Designing a minibinder against the iron-binding protein IscA

The target is IscA from Pseudomonadota: MGSITITESAAKHVAAQLAGRGKGLGIRLGVTTSGCSGMAYVLEFVDEPAPEDEVFENHGVKVFIDPKSLVYLDGTELDFVREGLNEGLQFRNPNVSAECGCGESFTV

The starting binder has 80 residues: EPIYIFLSPKLRKKFAKEILKKTGDERKARFGVNLYNYYFLMSRKAVLKKAKKYGLTEDDVDELKEFYKKFVERIAEEQQ

Co-folded model of the target and the binder:
């Protein structure tokens, strides 16, 4: 079983975006990877649920995940971070984090 | 309808280096790696206002969006 969490801070920002849109059930997360522990996270708003998606809910925000992406996203925490000039959503993914830099593949 | 793409720290570093190599502008690199985070959090108008604080124009922001799209396309080609 995969698990995805979103912090209260991140959930507030997502909820604000949904409110500004005037619609939406939550967000959908996906991933695309390069071979070197590099990945790009894909986020889109969800207006209608897809039957195959897994759903996780924290702090009143639903996060929808394509089952194939869940393998890569398992244990990921979506947080909102303010550090100096950098402000934004951050994906804390345990499947990638500890392995600095060098030809490291995505851990599944 | 909009899709937001966020880069892992390793890919953000690679993208920043590419921007700096192509433009010679550290401000573009620093701003560009967070571009979709800004678009997720803010309207386009607010993003342009933030870019102005980095000394960047609307054309610079659009250029960075194009670099980001191309970078993600290359990453997708390495997938598999």
């Amino acid at each position: 079983m995969g698990s995805i969490t979103i912090t209260e801070s991140a959930a507030k920002h997502v909820a604000a975006q949904l409110a500004g849109r005037g619609k939406g059930l939550g967000i959908r997360l996906g991933v695309t990877t390069s071979g070197c522990s590099g990945m790009a996270y894909v986020l889109e708003f969800v207006d209608e649920p897809a039957p195959e998606d897994e759903v996780f809910e924290n702090h009143g925000v639903k996060v929808f995940i394509d089952p194939k992406s869940l393998v890569y996203l398992d244990g990921t925490e979506l947080d909102f971070v303010r550090e100096g000039l950098n402000e934004g959503l951050q994906f804390r993914n345990p499947n990638v984090s500890a392995e600095c830099g060098c030809g490291e593949s995505f851990t599944v | 309808e909009p899709i937001y793409i966020f880069l892992s720290p390793k890919l953000r570093k690679k993208f920043a280096k590419e921007i700096l190599k192509k433009t010679g502008d550290e401000r573009k690199a620093r701003f560009g790696v967070n571009l979709y985070n800004y678009y997720f959090l803010m309207s386009r108008k607010a993003v342009l206002k933030k870019a102005k604080k980095y000394g960047l124009t609307e054309d610079d922001v659009d250029e960075l969006k194009e670099f980001y799209k191309k970078f993600v396309e290359r990453i997708a080609e390495e997938q598999q």

All structures and outcomes here are computed predictions, with nothing measured at the bench.

Suppose the binder takes arginine in place of Glu1, asparagine in place of Lys14 and aspartate in place of Ile75. Glu1 grazes the target's Arg21, Lys14 has no lasting contact, and Ile75 rests against the target's Ser34. Which way would binding move? Downward, the prediction says. The variant cannot be placed reliably on the target. Putting a charge where Ile75 sat may be costly, but any of the three mutations could be responsible.

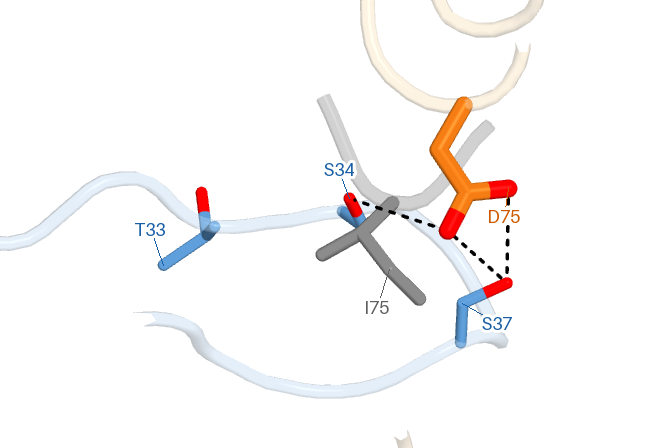
Aspartate (orange) in place of the binder's Ile75 (gray), with the target's Thr33, Ser34 and Ser37 in blue. Here and below, any dashes link polar atoms that lie close in one sampled model; only those that persist from model to model count as bonds in the text.

Tyr4, in the binder's strand, forms a backbone hydrogen bond with the target's Leu43 and lies against Leu43 and Phe45. What does arginine in place of Tyr4 do to the interaction? It is predicted to loosen it greatly. No dependable complex emerges, probably because a flexible, charged side chain is a poor substitute for a ring on this hydrophobic patch.

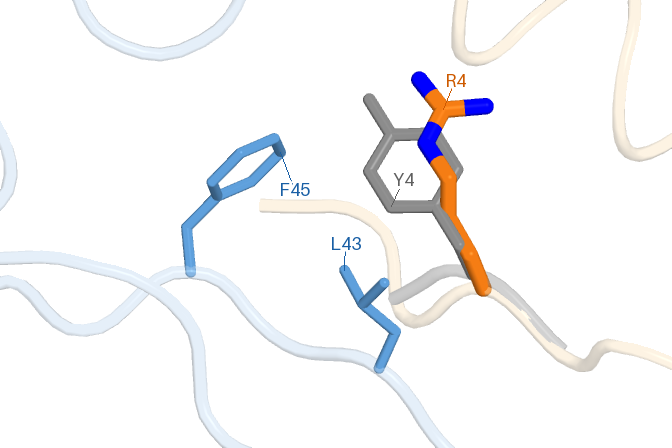
Arginine in place of the binder's Tyr4, beside the target's Leu43 and Phe45.

Phe40, in the binder's second helix, nestles among the target's Val14, Gln17, Leu43, Phe45 and Leu89. Does tyrosine in place of Phe40 favor binding or disfavor it? It strongly disfavors predicted binding, and the binder's position becomes uncertain. Tyrosine adds only a hydroxyl, so this largely nonpolar pocket seems to lack either room or a hydrogen-bonding partner for it.

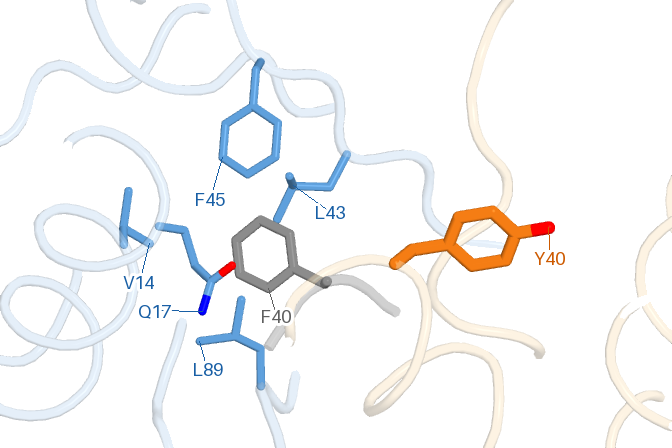
Tyrosine in place of the binder's Phe40, among the target's Val14, Gln17, Leu43, Phe45 and Leu89.

Now give the binder isoleucine in place of Phe6, histidine in place of Leu11 and serine in place of Leu41. Phe6 pairs its backbone with the target's Tyr41 and contacts Leu43, Leu89 and Phe91. Leu11 covers the target's Gly38, Met39 and Ala40, while Leu41 meets its His13 and Phe80. Is this variant worse than the current lead? Yes, its computed binding is far worse, with no trustworthy arrangement of the chains. Several hydrophobic contacts are probably weakened at once, though their shares cannot be separated.

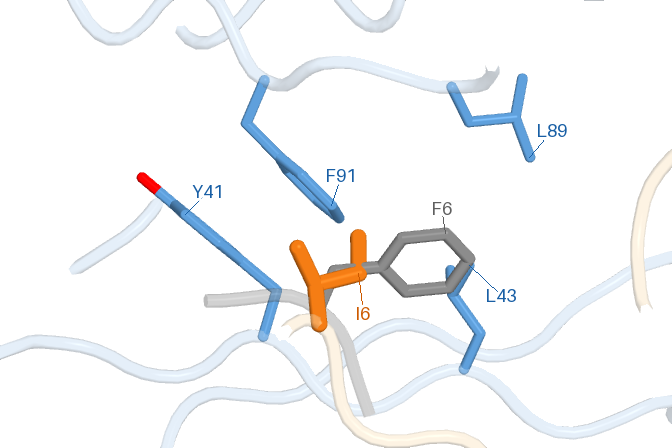
Isoleucine in place of the binder's Phe6, with the target's Tyr41, Leu43, Leu89 and Phe91.

Asn37, in the binder's second helix, sits against the target's Gly88 and hydrogen-bonds to the backbone of its Leu89. Where does a variant with tryptophan in place of Asn37 land relative to the current lead? Far below it in predicted binding. The complex is left unresolved. A small amide can approach a backbone closely, whereas a bulky indole would likely crowd it and lose the bond.

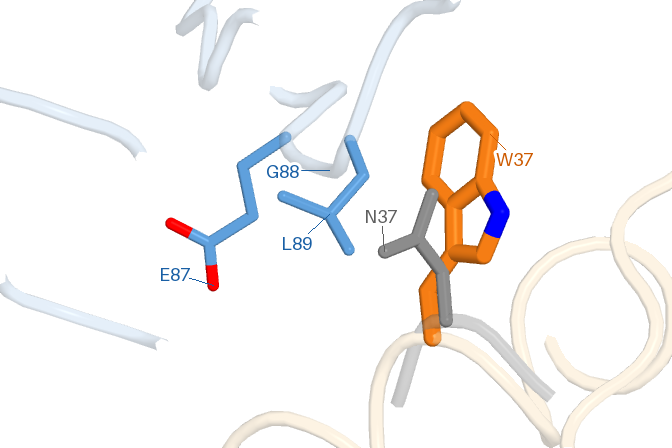
Tryptophan in place of the binder's Asn37, near the target's Glu87, Gly88 and Leu89.

Consider a binder with methionine in place of both Ile5 and Leu41, and asparagine in place of Gln79. Ile5 brushes the target's Ala40 and Tyr41, Leu41 leans on its His13 and Phe80, and Gln79 hydrogen-bonds to its Thr32. Could you say whether this is a favorable change? It is predicted to be unfavorable. Without a reliable structure, the loss cannot be traced to any one mutation.

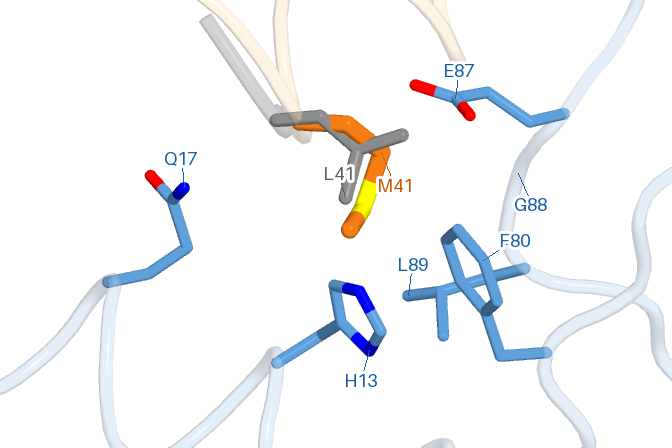
Methionine in place of the binder's Leu41, with target residues including His13, Gln17 and Phe80.

Leu7, in the binder's strand, only skims the target's Met39 and Ala40. If the current lead had isoleucine in place of Leu7, which way would binding go? Sharply downward in the prediction, with no convincing placement on the target. Such light contacts do not explain the loss. Perhaps branching nearer the backbone disturbs the binder's own packing.

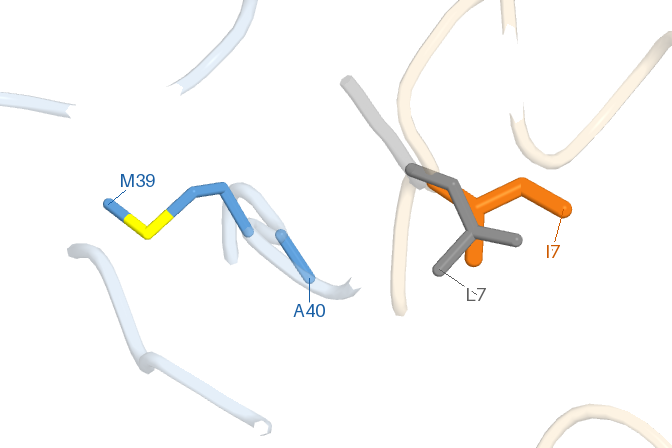
Isoleucine in place of the binder's Leu7, beside the target's Met39 and Ala40.

Pro2, in the loop before the binder's strand, lightly touches the target's Leu43, Glu44 and Phe45. What does aspartate in place of Pro2 do to the interaction? It tightens the modelled interaction, and this variant replaces the starting design as the current lead. Asp2 forms a salt bridge with the target's Arg21 and a backbone hydrogen bond with its Phe45, while the binder's Leu41 gains contact with the target's Glu87. Aspartate supplies both a negative charge and the backbone NH that proline lacks, and either may help.

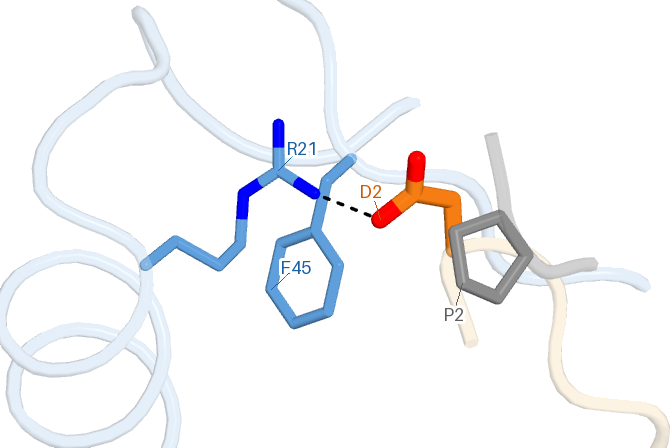
Aspartate in place of the binder's Pro2, with the target's Arg21 and Phe45.

Next the binder takes phenylalanine in place of Tyr4, lysine in place of Arg12 and phenylalanine in place of Arg30. Tyr4 lies on the target's Leu43 and Phe45, Arg12 just reaches its Asn86 and Val108, and Arg30 grazes its Leu85. Do these mutations favor binding or disfavor it? They favor predicted binding, and all three are carried forward. Phe4 keeps the tyrosine's contacts, Lys12 settles against the target's Phe106, and Phe30 brushes its Asn86. Position 4 appears to need a ring more than a hydroxyl, but the gain belongs to the set.

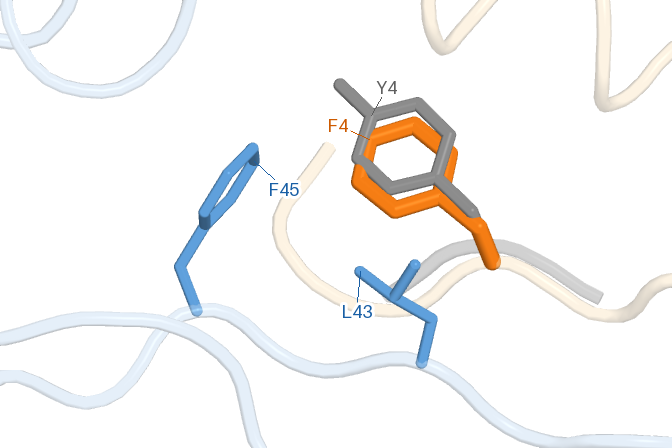
Phenylalanine in place of the binder's Tyr4, beside the target's Leu43 and Phe45.

Lys13, in the binder's first helix, has no consistent contact with the target. Is a variant with arginine in place of Lys13 worse than the current lead? No, their predicted binding is comparable, and the lysine stays. Arginine finds no regular partner either, so exchanging one positive side chain for another here probably changes little.

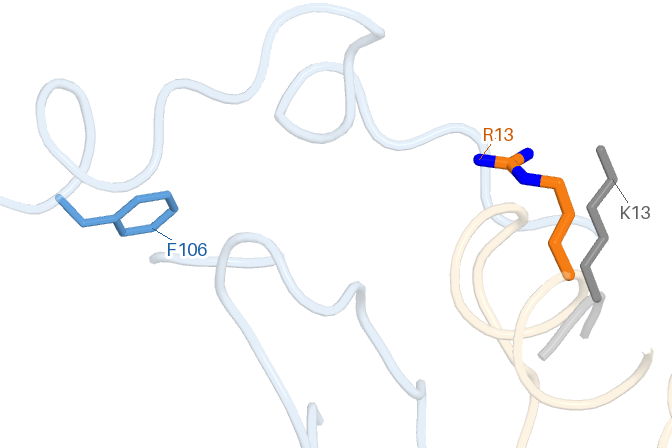
Arginine in place of the binder's Lys13, with the target's Phe106.

Glu1, at the binder's tip, now makes faint contact with the target's Phe45. Where does tyrosine in place of Glu1 leave the design? Below the current lead in computed binding, so glutamate remains. The tyrosine makes no lasting contact, and the contacts offer little explanation. A negative charge near the target's Arg21 might be useful, but that is conjecture.

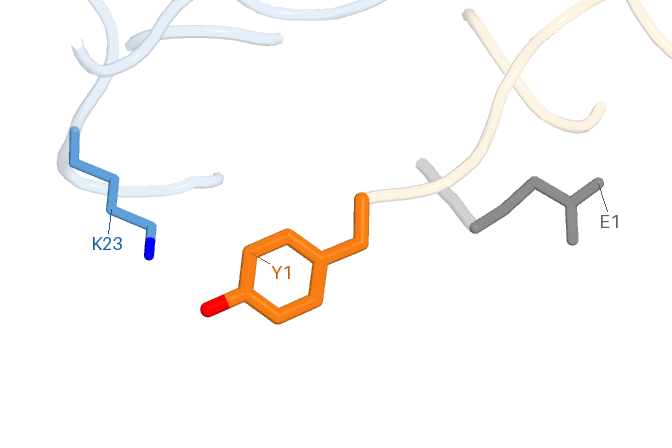
Tyrosine in place of the binder's Glu1, with the old binder laid onto the new pose and the target's Lys23 drawn.

In the current lead, Gln79 of the binder's last helix touches the target's Thr33 and Ser34, and hydrogen-bonds to Ser37 and the backbone of Ser34 and Gly38. Would you call asparagine in place of Gln79, on its own, a favorable change? Yes, predicted binding improves, and the mutation is kept. Asn79 hydrogen-bonds to the target's Thr33 and the backbone of Ser37 and Gly38, and fits against Ser34 and Gly35. The binder's Lys12, Lys14 and Asn34 gain hydrogen bonds, while its Leu11 and Ile75 give up some packing. The shorter amide may seat this polar stretch better. Its earlier appearance in a losing variant suggests that the accompanying methionines, or the different background, mattered there.

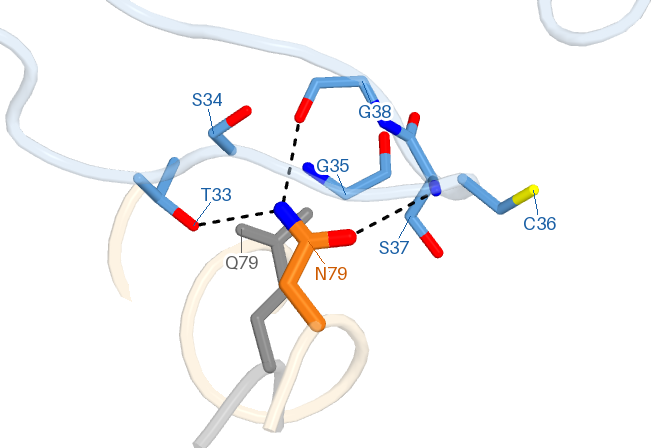
Asparagine in place of the binder's Gln79, along the target's Thr33 through Gly38.

Take a binder with glutamine in place of Ile3, aspartate in place of Lys10 and valine in place of Glu78. Ile3 skims the target's Val42, Leu43 and Glu44. Lys10 hydrogen-bonds to the backbone of the target's Cys36 and touches its Ser37, to which Glu78 hydrogen-bonds. Which way would binding move? Probably nowhere: the prediction is about level, and the current lead stands. Gln3 contacts the target's Val42 and hydrogen-bonds to Glu44, while Asp10 and Val78 stay near its Ser37 without the old bonds. Gains and losses may cancel.

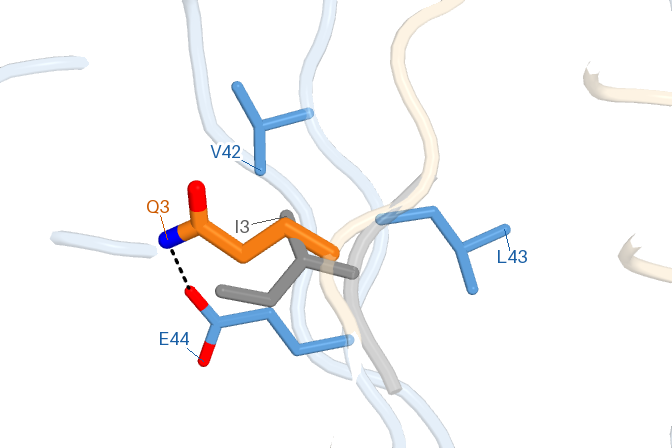
Glutamine in place of the binder's Ile3, beside the target's Val42, Leu43 and Glu44.

Return to the binder's Phe6, paired with the backbone of the target's Tyr41 and pressed against its Leu43, Leu89 and Phe91. What does valine in place of Phe6 do to the interaction? It loosens the predicted interaction greatly and is not kept. Val6 retains the backbone bond and still meets the target's Leu43 and Phe91, but no longer reaches Leu89. Contacts shift elsewhere too, with the binder's Phe40 trading the target's Gln17 for Ile27. A small branched side chain probably underfills the site, which also fits the loss in the variant carrying isoleucine here.

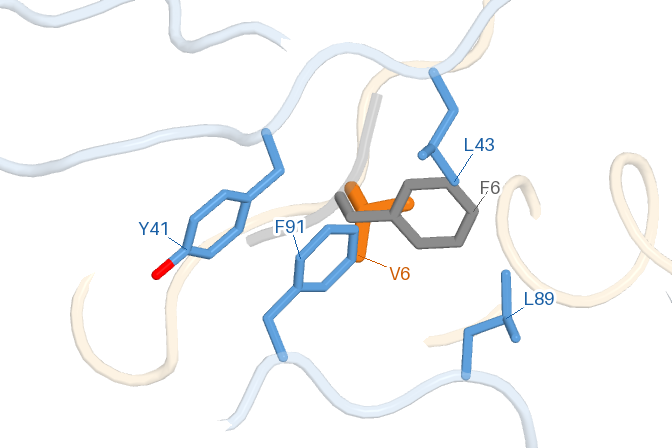
Valine in place of the binder's Phe6, with the target's Tyr41, Leu43, Leu89 and Phe91.

Now the binder gets alanine in place of Leu20 and arginine in place of both Asn34 and Glu78. Leu20 has no stable target contact, and Glu78 hydrogen-bonds to the target's Ser37. Asn34 rests on the target's Glu87 and hydrogen-bonds to the backbone of Leu85 and Glu87. Does the combination favor binding or disfavor it? It heavily disfavors computed binding and is set aside. No credible complex is obtained. The arginines may be too long for these close polar contacts, or alanine may weaken the binder's fold.

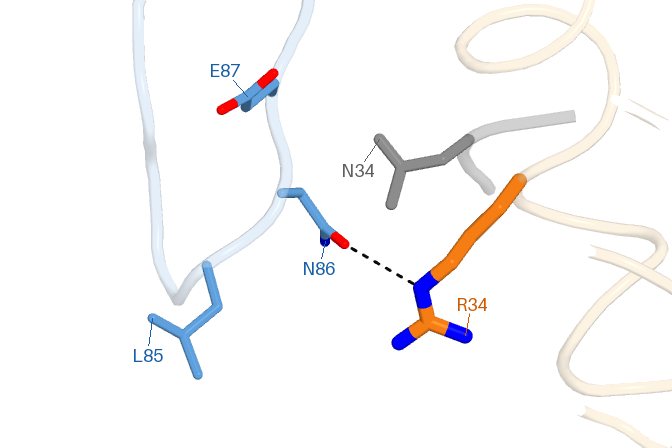
Arginine in place of the binder's Asn34, near the target's Leu85, Asn86 and Glu87.

Stay with Asn34, which links the binder's second helix to the target's backbone at Leu85 and Glu87. Is a variant with only threonine in place of Asn34 worse than the current lead? Yes, it is expected to bind far worse, and its placement is uncertain. Threonine is polar, but shorter and branched, and probably cannot reproduce the amide's hydrogen bonds. Losing those bonds could also have hurt the arginine variant.

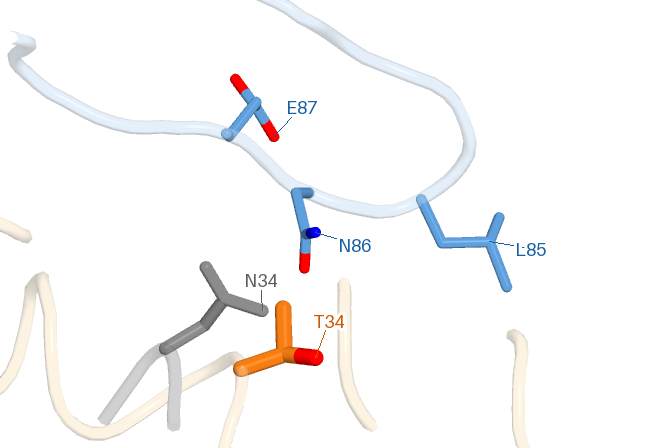
Threonine in place of the binder's Asn34, near the target's Leu85, Asn86 and Glu87.

The best design overall therefore carries Asp2, Phe4, Lys12, Phe30 and Asn79. It is predicted to bind far better than the starting design, with a confidently modelled interface.

Its sequence is: EDIFIFLSPKLKKKFAKEILKKTGDERKAFFGVNLYNYYFLMSRKAVLKKAKKYGLTEDDVDELKEFYKKFVERIAEENQ

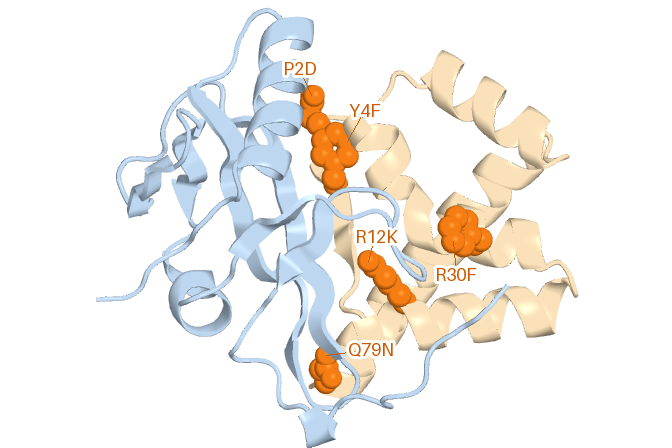
The whole final complex, with the target pale blue, the binder pale orange and the side chains that differ from the start as orange spheres.

So what does IscA want from a binder? The predictions favor a strand whose backbone, at binder positions 4, 6 and 8, pairs with the target's Leu43, Tyr41 and Met39. They favor phenylalanine at binder positions 4, 6 and 40, covering the hydrophobic surface formed by the target's Val14, Leu43, Phe45, Leu89 and Phe91, with the binder's Leu11 and Leu41 alongside.

Around that core, they favor short polar side chains: aspartate at binder position 2 for the target's Arg21, asparagines at 34 and 37 for its backbone between Leu85 and Leu89, and asparagine at 79 for its stretch from Thr33 to Gly38.

On the binder, the predictions argue against arginine at 4, a small branched residue at 6, a hydroxyl on the ring at 40, threonine at 34 and a bulky ring at 37. They also favor keeping Glu1 and Leu7, since even a residue that hardly meets the target can be costly to replace.